A minibinder against a DUF4397 domain-containing protein from Halogranum

The target, a DUF4397 domain-containing protein from Halogranum, is represented by this sequence: MPETTQIRIGHCCPDTAGVDVYLDDDRAFDNVTFGNVSEYASLQPGTYDVAITPNGEERSAALVDETLTLERGEDYTVLATGFSDDIQPLVLTDENGTVPQGKCHARFVHCSPDAQKVDVRTTDGQTLFENVGFRKTSNYEPVDAGTYDLEVCWAGTDNVVVELPNCEFNGGETCTVFGVDTAKSLGAIVTRDAGSPAAKGAGKRGRAY

The starting binder is: MTDEEFAKELVERIKNSLYQNRYVNEALKGMSGKEQQELFRAYFEARMEYDEENGPSKSYVKYDGEEPEQ

Nothing here has been measured; all structures and all effects on binding are a model's predictions.

The first mutant, R to Y at position 47 in the binder's third helix, ranks worse than the starting design, which remains the incumbent. R47 forms a salt bridge with the target's D181, whereas tyrosine only grazes the target's S185. Binder Y60 picks up a hydrogen bond to D181, but this apparently cannot replace the charge pair.

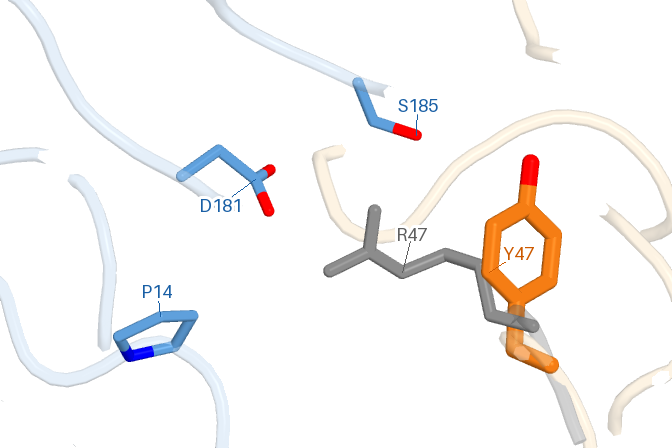
R to Y at position 47 near target P14, D181 and S185, with the old side chain gray, the new one orange and target residues blue. Each close-up shows one of several predicted models, with close polar atoms joined by dashes; the text goes by what most predictions agree on, which may be fewer bonds.

With F to L at position 44, the modelled interface deteriorates sharply. F44 rests against the target's P14, D15, F83 and T182, and with leucine the model cannot place the binder with confidence. Leucine is also hydrophobic, so the patch probably needs the size or flat face of the ring.

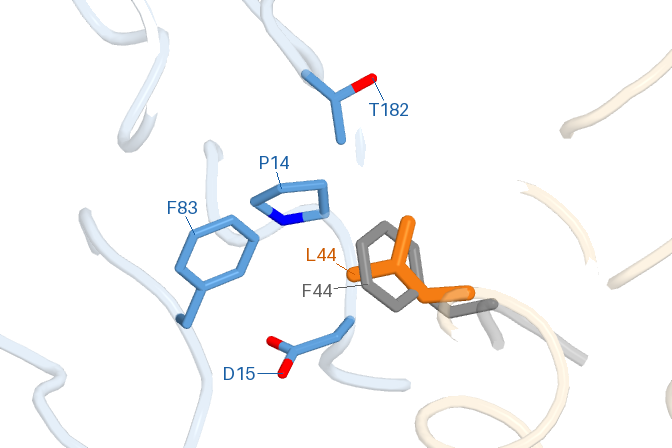
F to L at position 44, with target P14, D15, F83 and T182.

Substituting F to W at position 40 gives a mutant that ranks better and becomes the incumbent. Phenylalanine lies against the target's D15, T16 and A17. Tryptophan keeps that footing, extends to target F34, and hydrogen-bonds to the backbone at P14 and T16. The indole plausibly suits this loop because it offers both a broader surface and an NH donor, which phenylalanine lacks.

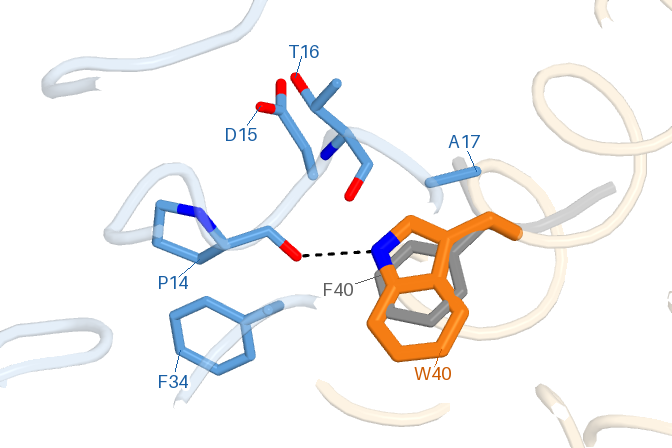
F to W at position 40, with target P14, D15, T16, A17 and F34.

W to G at position 40 is expected to make a far weaker binder, so tryptophan stays. Glycine retains only a faint contact with target D15, and the neighboring binder residue R41 loses its bonds to target D15 and S84. Removing the ring likely leaves a gap, and glycine may also loosen the helix.

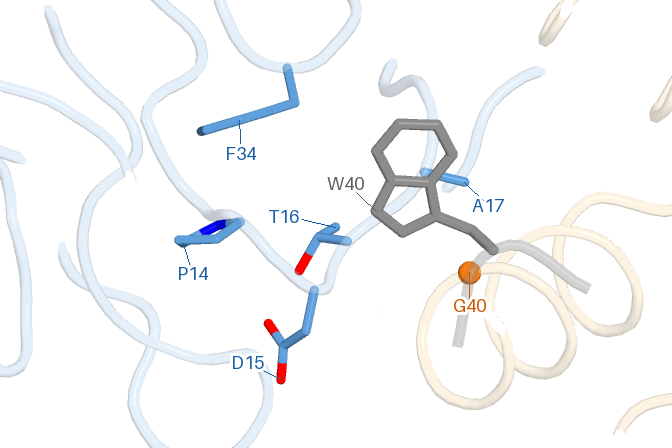
W to G at position 40, with target P14, D15, T16, A17 and F34.

R to K at position 41 leaves the ranking about level, and the incumbent stands. Like arginine, lysine forms a salt bridge with the target's D15 and a hydrogen bond to S84. Either long, positive side chain seems able to serve.

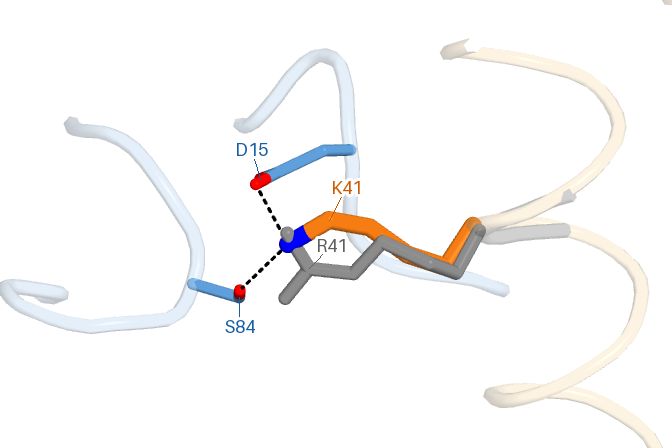
R to K at position 41, with target D15 and S84.

The modelled interface improves with N to R at position 21, in the second helix, and this substitution joins W40 in the incumbent. Asparagine by now hardly reaches the target's F34, while arginine packs against it. A long side chain ending in a flat, positive group is a natural partner for an aromatic ring, which may explain the gain. Binder D51 and S57 also acquire contacts with target K184.

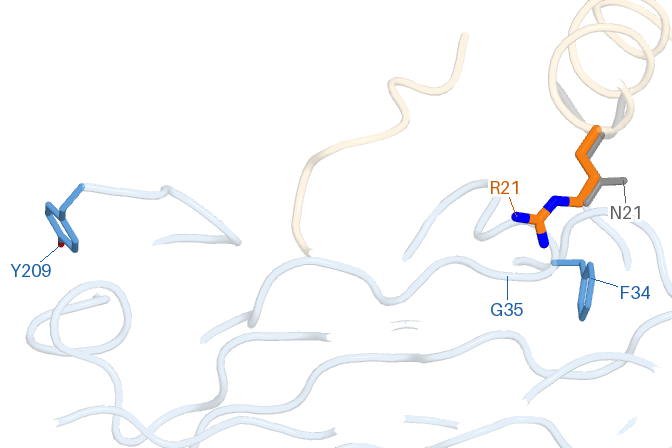
N to R at position 21, with target F34, G35 and Y209.

E to L at position 45 is computed to be roughly neutral and is not kept. Neither side chain has a lasting contact with the target, so the added hydrophobic surface presumably finds no partner.

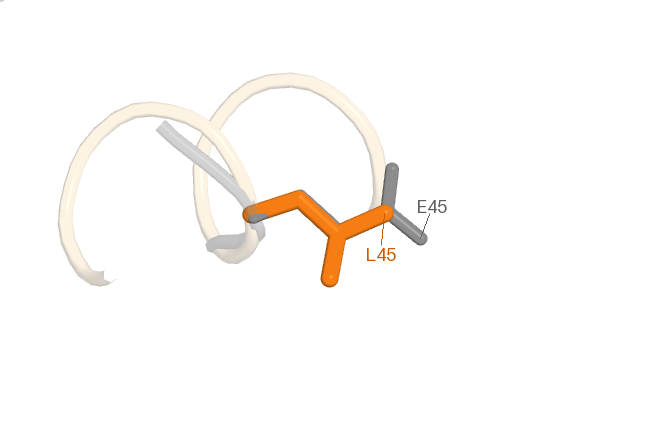
E to L at position 45, with no target residue close enough to be drawn.

The mutant with M to Q at position 48 ranks about the same as the incumbent, which keeps methionine. M48 leans on the target's T182, and glutamine only brushes it. That packing appears to contribute little.

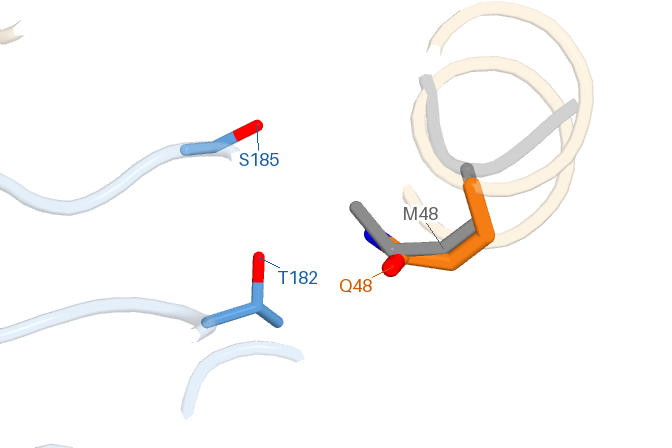
M to Q at position 48, with target T182 and S185.

V to G at position 61, in the binder's strand, makes binding less likely, by the model, and is discarded. Valine sits against the target's L164 and A188. Glycine holds no steady contact, the binder shifts, and its S59 and Y60 lose contacts with target V162 and D181. Valine probably provides both hydrophobic packing and a branched shape that favors a strand.

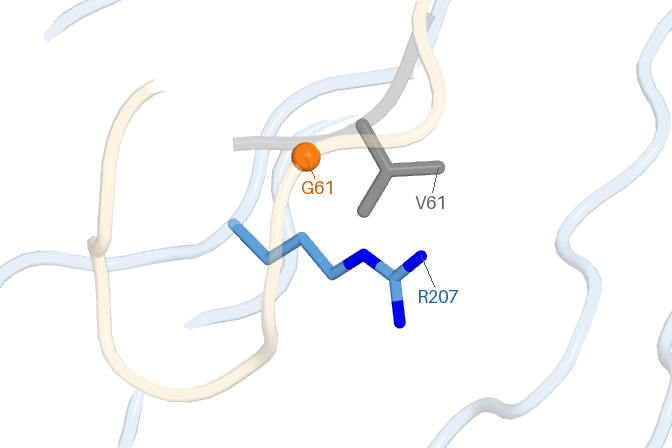
V to G at position 61, with the old binder laid onto the new pose and target R207 drawn.

K to H at position 62 ranks worse, leaving the incumbent in place. Both residues pair their backbone with the target's A188 and V190, but only lysine hydrogen-bonds to target N36. Since the strand pairing survives, the cost seems to lie in the side chain, with histidine perhaps too short or rigid to make that bond.

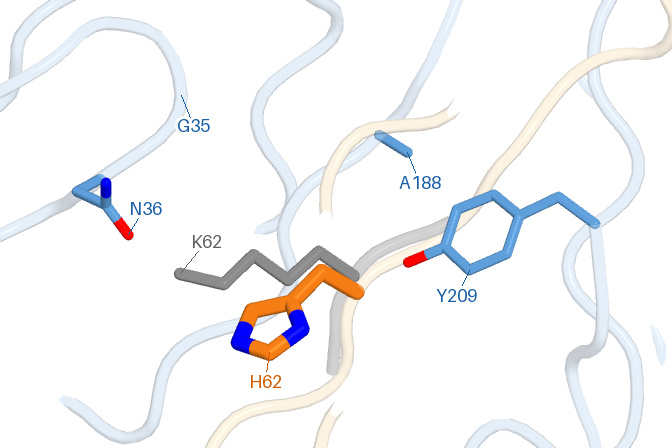
K to H at position 62, with target G35, N36, A188 and Y209.

Y to H at position 63 brings no clear predicted change and is not carried forward. Tyrosine hydrogen-bonds to the backbone of target P165 and packs against C167 and V190. Histidine bonds instead to the backbone of N166 and E168, and lies against E168 and V190. This edge of the site appears to accept either polar ring.

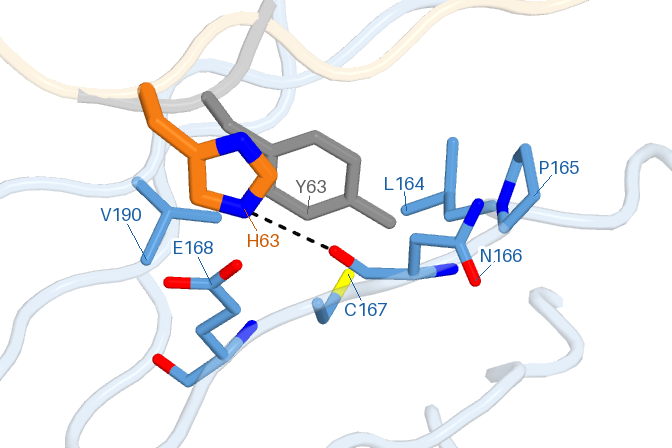
Y to H at position 63, with target L164, P165, N166, C167, E168 and V190.

G to K at position 33 is computed to be strongly unfavorable, and glycine is retained. G33 makes only glancing contact with the target's N55 and E57. Lysine presses against N55 and G56, while binder Q36 loses its hold on N55 and binder Q37 its hydrogen bond to the backbone of target A17. The added bulk may wedge this end of the helix away from its partners.

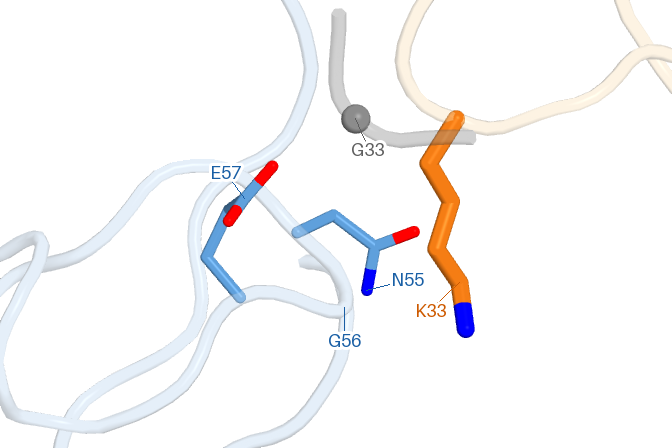
G to K at position 33, with target N55, G56 and E57.

The mutant carrying S to Y at position 59, in the loop before the strand, ranks far worse and is dropped. Serine packs against target V162 and hydrogen-bonds to the backbone of E163. Tyrosine keeps both contacts and spreads across V161 and E163, yet binder D51, E52 and S57 lose their interactions with target K184, including the E52 salt bridge. Accommodating the ring may displace the preceding stretch of the binder.

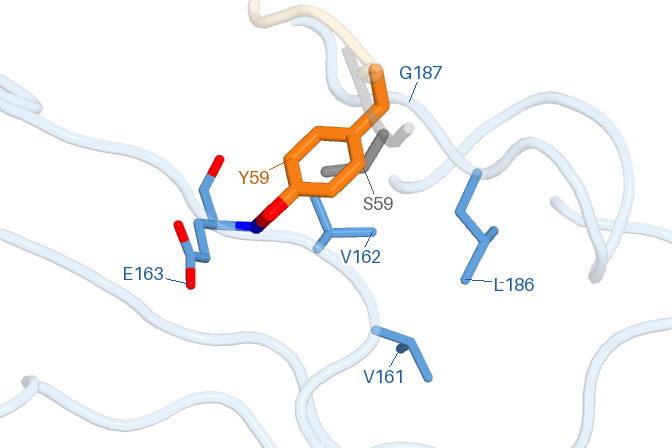
S to Y at position 59, with target V161, V162, E163, L186 and G187.

K to V at position 34 makes little difference to the predicted binding, so the incumbent is unchanged. Both side chains merely skim the target's E57, which suggests that the lysine's charge adds little despite the nearby acid.

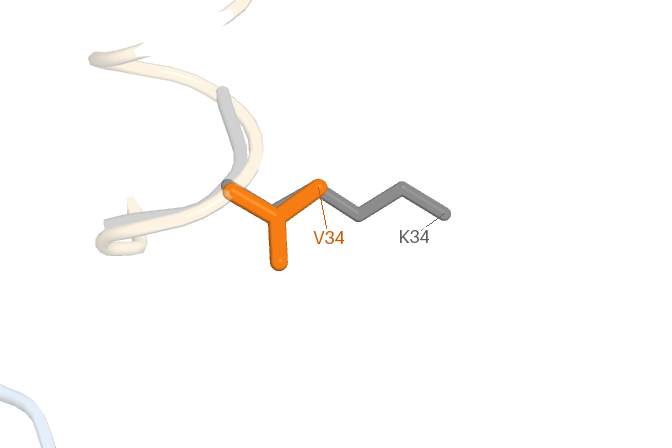
K to V at position 34, with no target residue close enough to be drawn.

F to K at position 44 is expected to give a much weaker binder and is rejected. The packing of F44 against target P14, D15, F83 and T182 again gives way to a complex the model cannot settle on. Lysine might seem a match for D15, but this result and the one with leucine together suggest a need for a broad aromatic surface.

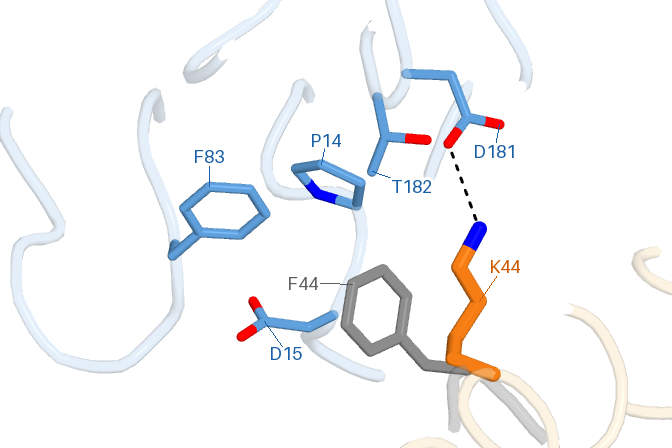
F to K at position 44, with target P14, D15, F83, D181 and T182.

With R to Q at position 21, the modelled interface deteriorates, and arginine stays. Glutamine, like the original asparagine, scarcely touches the target's F34, and binder D51, P56 and S57 lose contact with target K184. Both amides fare worse than arginine, consistent with a benefit from its reach or its charge beside the ring.

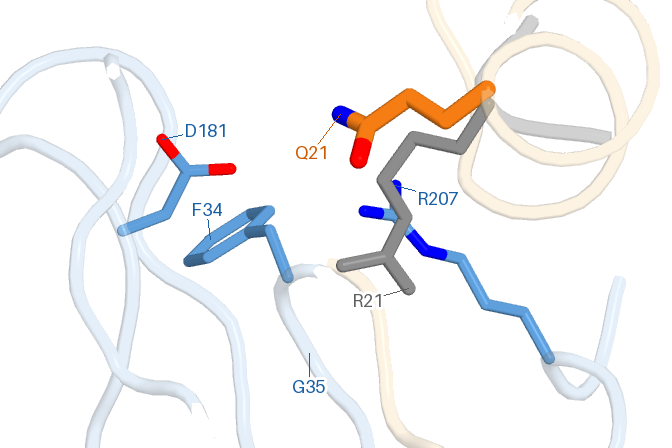
R to Q at position 21, with target F34, G35, D181 and R207.

S to V at position 59 ranks about level with the incumbent and does not replace it. Valine gives up the hydrogen bond to target E163 but packs against V162 and L186. Binder D51 and S57 lose contact with target K184, as they do with tyrosine, so those losses alone cannot explain tyrosine's result. Size seems to matter more than polarity here.

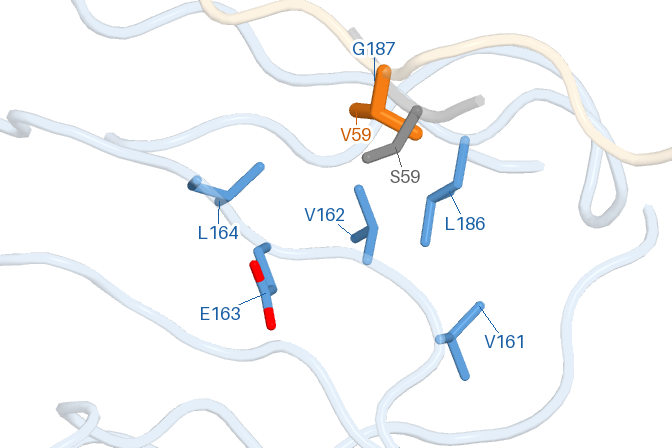
S to V at position 59, with target V161, V162, E163, L164, L186 and G187.

D to Q at position 51 is computed to be favorable, and the mutant becomes the incumbent. Both residues pack against the target's K184 and hydrogen-bond to S185, so their own contacts do not explain the difference. Nearby, binder R47 gains a hydrogen bond to S185, and binder Y60 gains packing and backbone pairing with target L186. The longer, neutral side chain may let this region settle more closely.

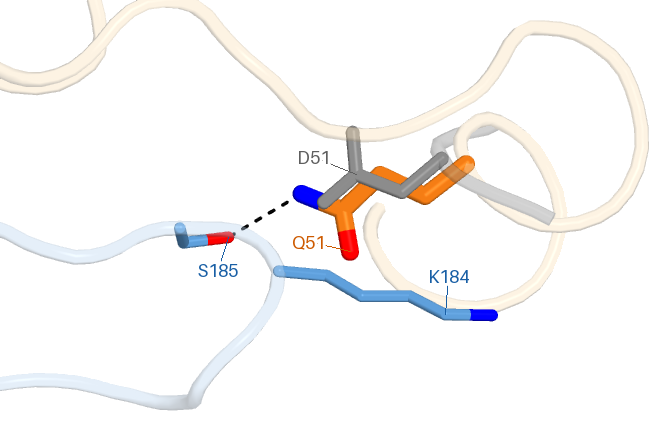
D to Q at position 51, with target K184 and S185.

The best design overall combines F to W at position 40, N to R at position 21 and D to Q at position 51. It ranks far better than the start, and its interface is predicted with confidence. Its sequence is: MTDEEFAKELVERIKNSLYQRRYVNEALKGMSGKEQQELWRAYFEARMEYQEENGPSKSYVKYDGEEPEQ

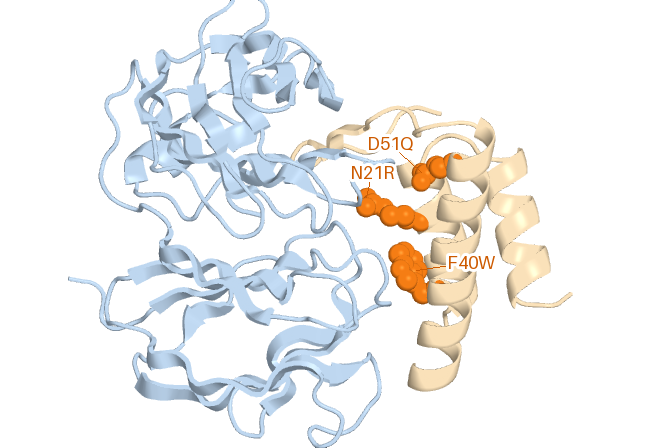
The whole final complex, with the target pale blue, the binder pale orange and the side chains that differ from the start as orange spheres.

Against this target, the predictions favor a helix with large aromatic side chains: tryptophan at binder position 40, over the target's P14 to A17 and F34, and phenylalanine at 44, against P14, D15, F83 and T182. Around them, they favor arginine at 21 against target F34, arginine at 47 opposite D181, and glutamine at 51 beside K184 and S185. They also favor a binder strand paired with the target's backbone from L186 to V190, with valine at 61 for hydrophobic packing, lysine at 62 to reach N36, and a polar ring at 63.

Binder positions 34, 41, 45 and 48 tolerate the replacements tried. What the predictions disfavor is stripping the side chain from 40 or 61, trading the ring at 44 for leucine or lysine, giving up the long basic residues at 21, 47 or 62, and adding bulk at 33 or 59, where small residues appear to leave room for neighboring contacts.